Designing a minibinder against a bacterial Ig-like domain

An exposed strand edge poses a chemical problem: its backbone needs hydrogen-bond partners, while the neighbouring side chains mix oily, polar and charged surfaces. Here a 64-residue minibinder meets such a site on a bacterial Ig-like domain-containing protein from Bacilli. All structures and binding outcomes are computed estimates, and none has been measured.

Target sequence: SAIDKDGNPVDFKDVTVEGTVDTTKAGTYEVTYSYDGVTSKATITVKAIQTAVNVHDSTIYVESDWKASDNFDSAIDKDGNPVDFKDVTVEGTVDTTKAGTYEVTYSYDGVTSKATITVKAIQTAVNVHDSTLYIGTEWKAS

Starting binder: MILLTKEQAQKLAQEILEEAEKIMAEYLKQGKNSSLTIEIEEVDKKKGLYKVTYSMEEEESENN

Here is the predicted structure of the unmutated complex.
Amino acid sequence: SAIDKDGNPVDFKDVTVEGTVDTTKAGTYEVTYSYDGVTSKATITVKAIQTAVNVHDSTIYVESDWKASDNFDSAIDKDGNPVDFKDVTVEGTVDTTKAGTYEVTYSYDGVTSKATITVKAIQTAVNVHDSTLYIGTEWKAS
Amino acid sequence: MILLTKEQAQKLAQEILEEAEKIMAEYLKQGKNSSLTIEIEEVDKKKGLYKVTYSMEEEESENN
Repeated sequence: SAIDKDGNPVDFKDVTVEGTVDTTKAGTYEVTYSYDGVTSKATITVKAIQTAVNVHDSTIYVESDWKASDNFDSAIDKDGNPVDFKDVTVEGTVDTTKAGTYEVTYSYDGVTSKATITVKAIQTAVNVHDSTLYIGTEWKAS
Repeated sequence: MILLTKEQAQKLAQEILEEAEKIMAEYLKQGKNSSLTIEIEEVDKKKGLYKVTYSMEEEESENN
């Protein structure tokens, strides 16, 4: 609260306030305070720091080609400008020769996102269920 | 660093503004302008977690 000329606290209600601030919306706000013919200005800047690293999870088969860019969607700097993938830090690897789950971490300017890549064994093409149901079929007459 | 849900971050930003407004109103008697910057950053998108930081400065008016 402001202090009056006698050193007592001035209740905020006795100060005339022009301007509003919406802390849920990024922007620059100017508020003017007035009391007894004296004015001052306050500049309030609300920043939504827009830094973001957007990635997605995926599933691939053993022996698939994989690049880190495959799971990367976008990155945005603190000001909302696009960030090229070359400037994004990537940690983790995917062994495409071995079935399993792998976690790859993408980072920019202290913000991180993790993508999970699932590598599945190639399902061998003969459907054993169908084959086992037809003993004595003409398939390979034995 | 304190990590907050979106609702908690919005509440904190409002609380910071309210406390800072008390200080800004005191600058009225000194003829000083002021500035406040509140930064809200989503730091973990998967968990929906945010960080809020702020800084405040006093400024002499241009008429001084």

The starting binder pairs a strand with target residues K41 to I49 and lays a helix alongside. Each mutant is made from, and compared with, the best design so far, called the baseline. Residues belong to the binder unless marked as the target's.

1. Is K46D likely to improve, impair or maintain binding? Result: It likely maintains it. Loop residue K46 only grazes target K114, whereas aspartate rests against it and hydrogen-bonds to its backbone. The new contact brings no evident gain, and the baseline stays.

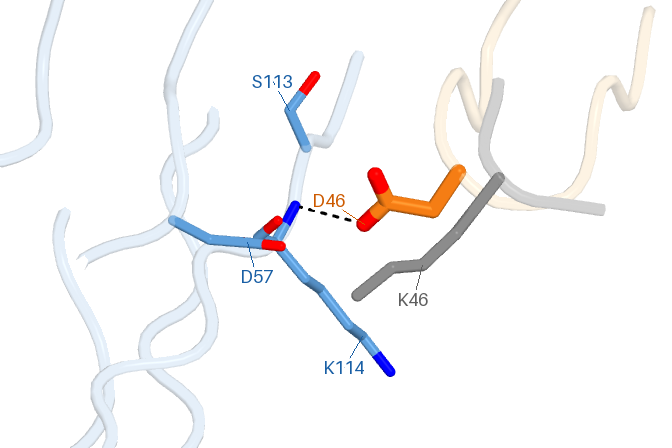
K46D near target S113 and K114, with the old side chain gray, the new one orange and target residues blue. Dashes in these pictures mark polar contacts in a single prediction; a bond that most other predictions lack is treated as absent in the text.

2. How does K29I compare with the baseline in affinity? Result: The two are predicted to match closely, so K29 stays. Isoleucine keeps this helix position's contact with target I3 and adds target D4 and V10. Elsewhere, T37 gains target T45 and L17 loses target I44, so the changes may offset each other.

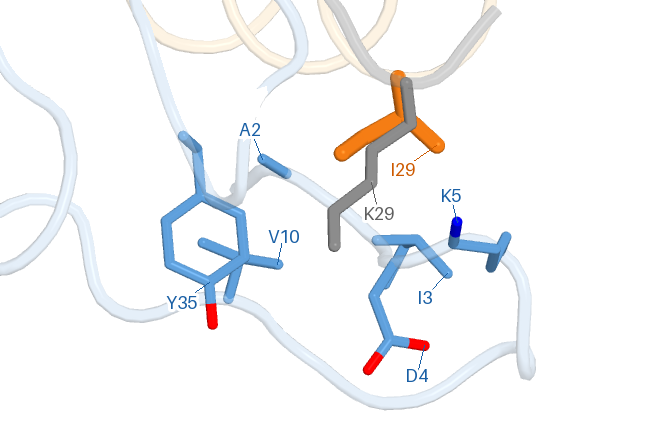
K29I near target I3, D4 and V10.

3. A binder at least as good as the baseline is needed; does K45I clear that bar? Result: No, it is predicted to fall short. Loop residue K45 only brushes target N54, and the mutant cannot be placed reliably on the target. So faint a contact does not explain the loss.

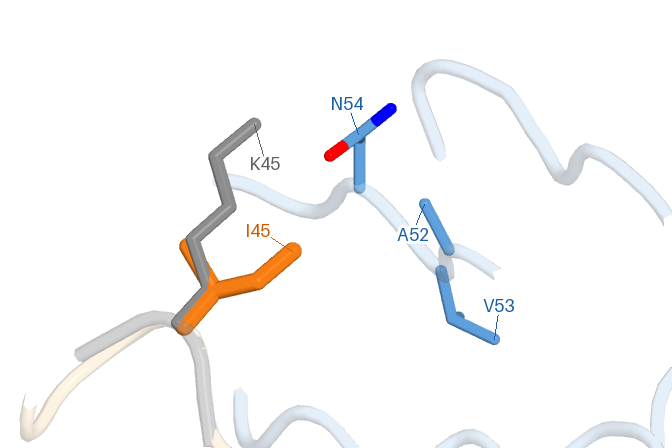
K45I laid onto the earlier design's pose, near target A52, V53 and N54.

4. Does the E39D mutant outperform the baseline at binding? Result: No, it is expected to underperform. Strand residue E39 lies against target K47 and I49. Aspartate keeps the charge but is one carbon shorter, so lost reach is a possible cause, although the mutant's position is too uncertain to tell.

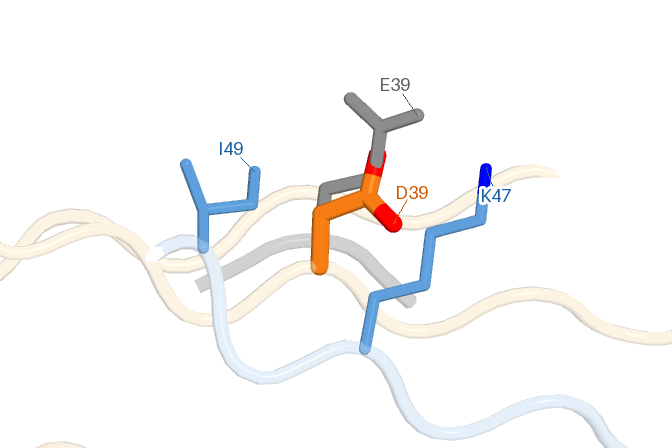
E39D beside target K47 and I49.

5. Does Q14N/I40W bring about stronger binding? Result: No; modelled binding matches the baseline, which is retained. On the helix, asparagine preserves glutamine's hydrogen bond to target T23. On the strand, tryptophan keeps the backbone pairing with target K47 and I49 and adds a hydrogen bond to the backbone of target T23, while L17 loses target I44.

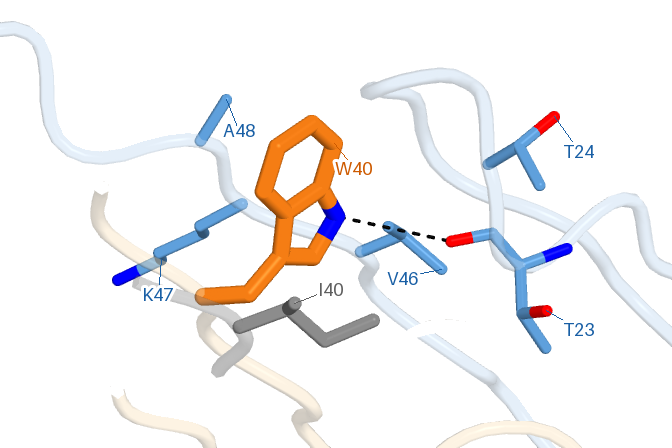
I40W near target T23, V46 and K47.

6. A25R: keep or toss, binding-wise? Result: Keep; predicted binding improves, and this becomes the baseline. Helix residue A25 scarcely reaches target F12. Arginine lies against target F12 and Y33 and hydrogen-bonds to the former's backbone. Its long side chain plausibly covers aromatic surface that alanine leaves open, outweighing the loss of L17's contact with target I44.

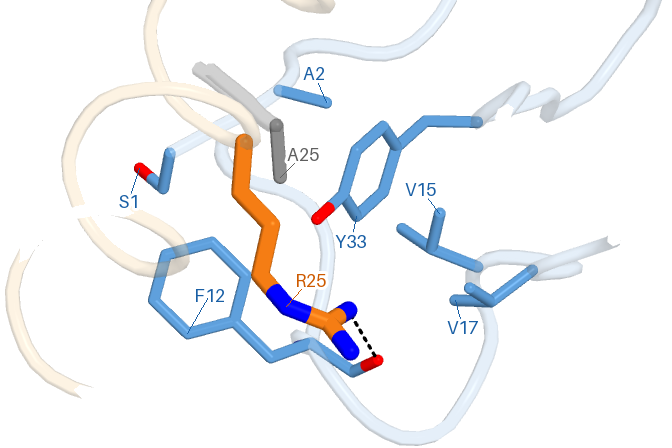
A25R near target F12, V15, V17 and Y33.

7. Should I40L improve, impair or maintain binding? Result: It is expected to maintain it, and I40 stays. Leucine makes the same backbone bonds to target K47 and I49, which need no particular side chain. A new hydrogen bond from K29 to the backbone of target S1 brings no clear benefit.

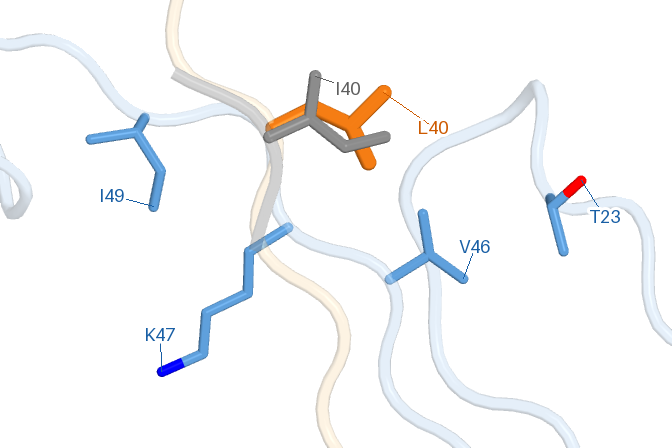
I40L near target T23, K47 and I49.

8. How does the affinity of R25A/K46E compare with the baseline's? Result: It falls far short in the prediction. The mutant gives up the arginine that meets target F12 and Y33, and reverses the charge of a loop residue with no lasting target contact. No dependable binding arrangement emerges, and the cost cannot be divided between the substitutions.

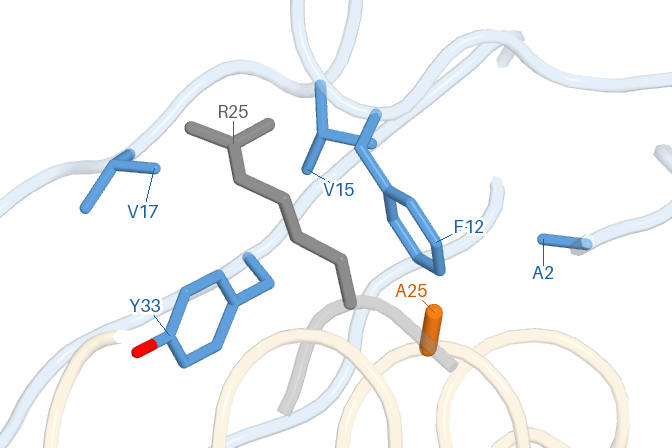
R25A near target F12 and Y33.

9. Is R25T/I40W at least as good a binder as the baseline? Result: No, its computed binding falls short. Threonine still touches target F12, but lacks arginine's hydrogen bond and its contact with target Y33. Tryptophan preserves the strand pairing, E39 gains a salt bridge to target K47, and Q14 loses its bond to target T23. Losing arginine is a plausible cause, though this pair does not isolate it.

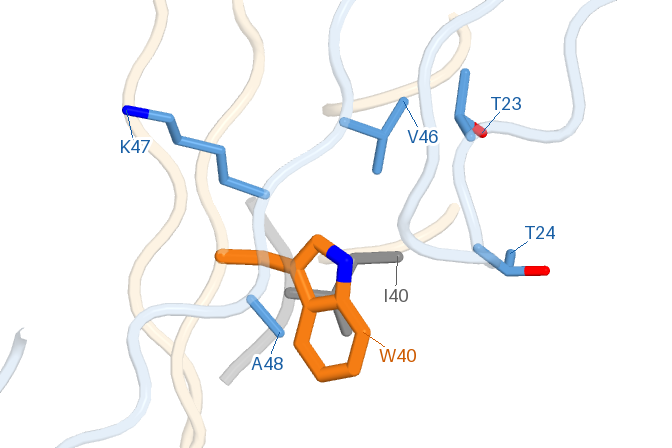
I40W beside target T23, T24 and K47.

10. Does R25G outperform the baseline? Result: No, it is predicted to bind less well. Glycine holds none of arginine's contacts with target F12 and Y33, and K29 loses target A2. Besides leaving the aromatic patch uncovered, glycine may loosen the helix.

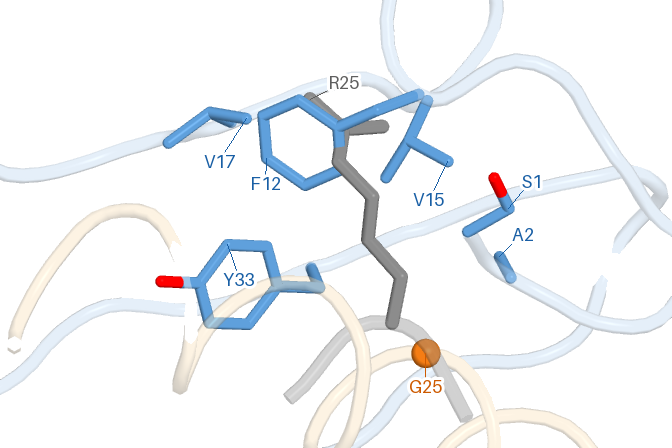
R25G near target A2, F12 and Y33.

11. Does K46N bring about stronger binding? Result: Yes, stronger binding is predicted, and K46N joins A25R in the baseline. Where lysine has no persistent partner, asparagine rests against target K114 and hydrogen-bonds to its backbone. V43 and K45 gain backbone hydrogen bonds to target T112, and E41 bonds to target T51. Aspartate also reached target K114 on an earlier baseline, without benefit, so this wider network may be what matters.

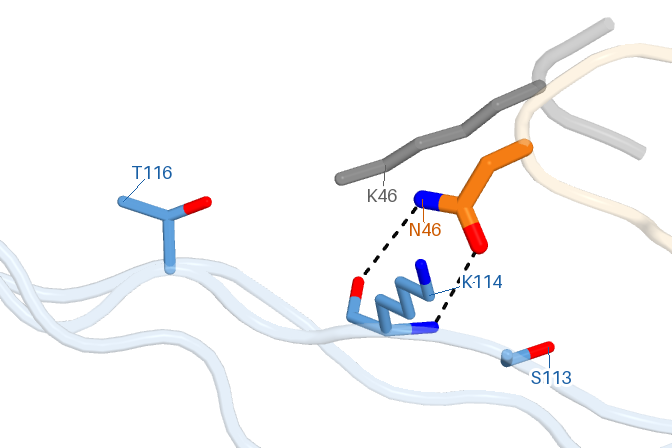
K46N near target S113, K114 and T116.

12. E42R: keep or toss? Result: Toss; modelled binding worsens. Strand residue E42 merely skims target T51 and V111, and arginine adds only a glancing approach to target I49. These contacts do not account for the decline.

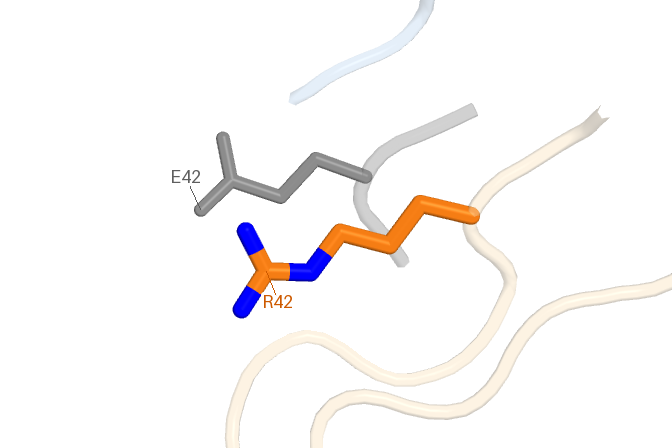
E42R, with no target residue close enough to be drawn.

13. Is T37N likely to improve, impair or maintain binding? Result: It likely maintains it, and T37 stays. Threonine on the strand lies against target K47, whereas asparagine just brushes target T43, and the binder shifts. Q10 trades contact with target T24 for a hydrogen bond to the backbone of target T23. E21 and M24 gain target Y33 and S40 respectively, while Q14 and L17 lose target T23 and V21, apparently an even exchange.

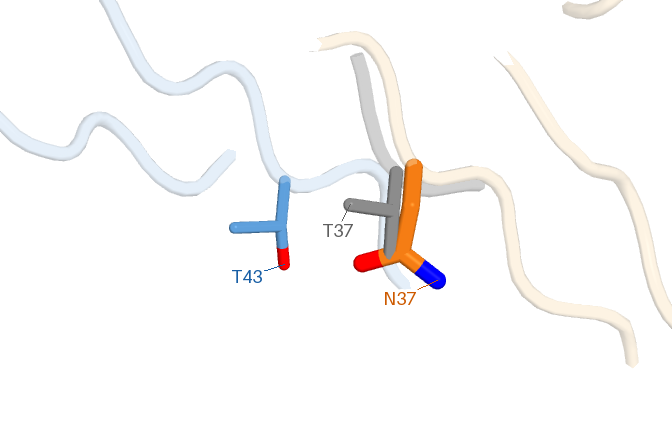
T37N near target T43, with the old binder laid onto the new pose.

14. How does L28F compare with the baseline in affinity? Result: It is predicted to match closely, so L28 stays. Leucine on the helix nestles among target V15, Y33, S34, V38, T39 and S40. Phenylalanine keeps these and adds target Y35, while K32 loses its backbone bond to target S40. The patch seems to accept either hydrophobic side chain.

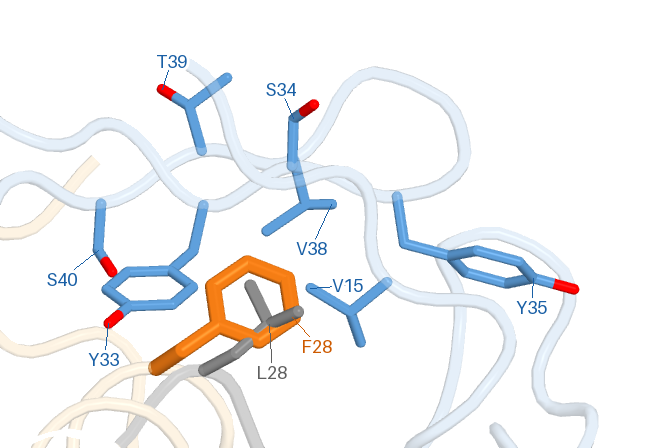
L28F among target V15, Y33, Y35, V38 and S40.

15. Does R25A clear the bar set by the baseline? Result: No, it is expected to fall short. In this baseline arginine leans on target Y33, while alanine touches target F12 instead. The hydrogen bonds from K32 to target S40 and from E41 to target T51 also disappear. Together with the threonine and glycine mutants, this suggests that reaching target Y33 matters more than touching target F12.

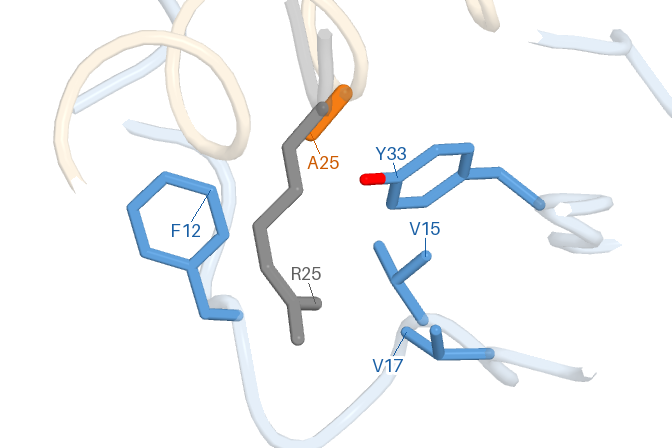
R25A beside target F12, V15, V17 and Y33.

16. Does E26D/L36S outperform the baseline? Result: No, predicted binding is far weaker. Helix position 26 makes no lasting target contact with either residue. On the strand, serine keeps leucine's backbone pairing with target T43 and T45 but loses the packing against target I44. K29, E41 and V43 also lose links to target S1, T51 and T112 respectively. Lost hydrophobic contact may be responsible, but aspartate could also weaken the helix.

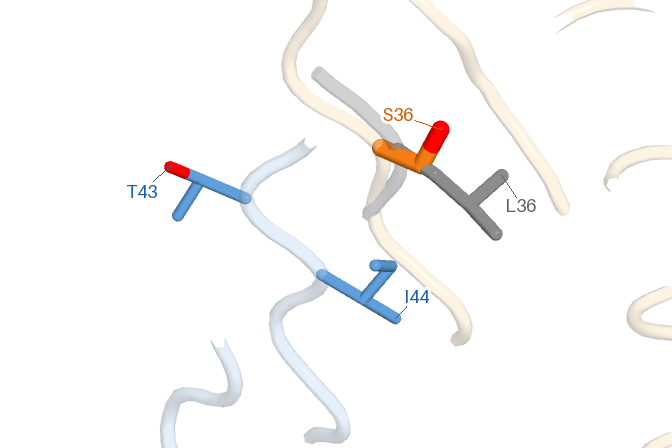
L36S beside target T43 and I44.

17. Does L28K bring about stronger binding? Result: No, computed binding weakens greatly. The leucine sits in the largely nonpolar patch around target V15, Y33 and V38, and the mutant finds no reliable placement. Since phenylalanine is tolerated here, the likely problem is burying a charge.

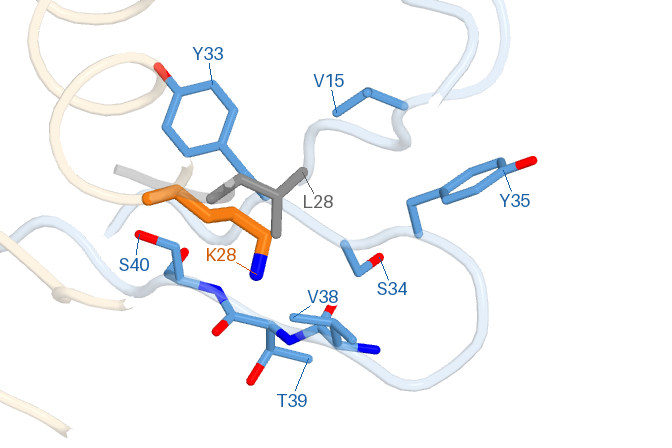
L28K laid onto the earlier design's pose, among target V15, Y33, Y35 and V38.

18. E26K/E41K: keep or toss? Result: Keep; predicted binding improves, and both enter the baseline. On the strand, E41 contacts target I49 and V111 and hydrogen-bonds to target T51. Lysine there lies along target I49 and T51 and reaches target D109, forming a salt bridge and a hydrogen bond to its backbone. Position 26 still has no regular partner, and K29 loses target S1. The new charge pair is a plausible explanation, but neither substitution is tested alone.

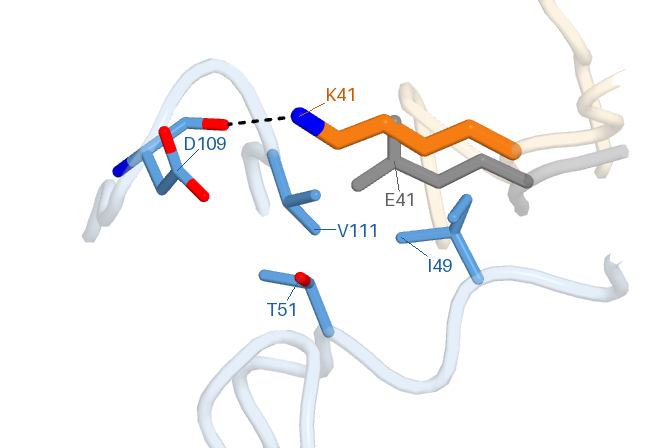
E41K near target I49, T51, D109 and V111.

19. Should M24Y/D44N improve, impair or maintain binding? Result: It is expected to impair it severely. Helix residue M24 fits against target Y33, A42 and I44; tyrosine loses the last of these, which L17 picks up. Strand position 44 only grazes target T112 either way. A rigid ring may fit less well than flexible methionine, though D44N could contribute.

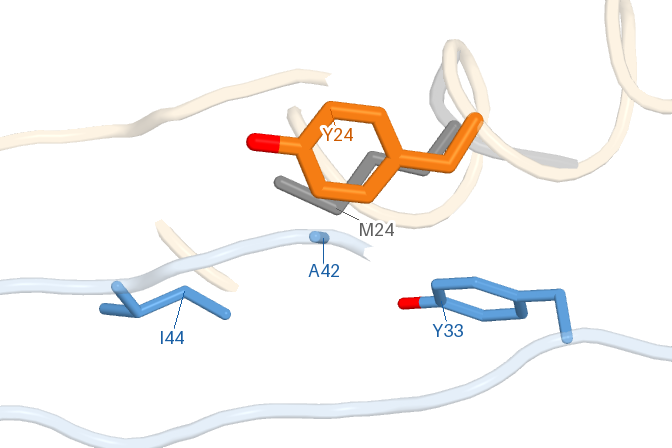
M24Y beside target Y33, A42 and I44.

The best design overall is mutant 18, which carries A25R/E26K/E41K/K46N. It is predicted to bind far better than the starting binder, and its interface is modelled with confidence.

Final binder: MILLTKEQAQKLAQEILEEAEKIMRKYLKQGKNSSLTIEIKEVDKNKGLYKVTYSMEEEESENN

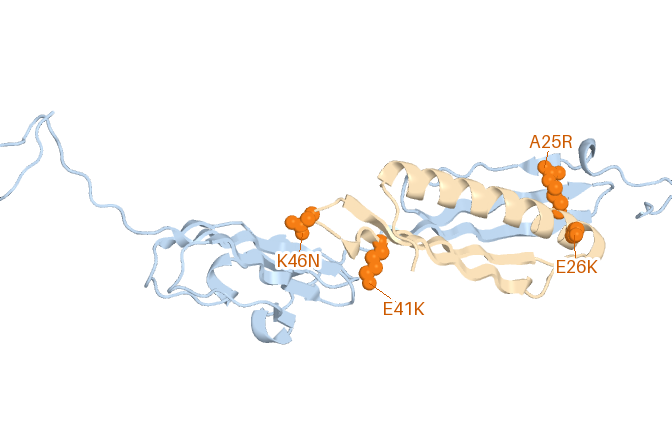
The final complex, with the target pale blue, the binder pale orange and side chains that differ from the start as orange spheres.

What does this target want from a binder? The predictions favor a strand whose backbone, at S34, L36, I38 and I40, pairs with target K41 to I49, with V43 and K45 extending the pairing to target T112. Beside it they favor hydrophobic side chains: leucine or phenylalanine at 28 and, judging only from paired substitutions, methionine at 24 and leucine at 36. Around that core they favor a long arginine at 25 reaching target Y33, glutamate at 39 beside target K47, neutral asparagine at 46 bonding to the backbone of target K114, and probably lysine at 41 facing target D109.

The substitutions tried at 14, 29, 37 and 40 offer no predicted gain, even where they add contacts. The predictions argue against a charge like lysine's at 28, small residues at 25, a shorter acid at 39, arginine at 42 and isoleucine at 45, as well as the pairs E26D/L36S and M24Y/D44N.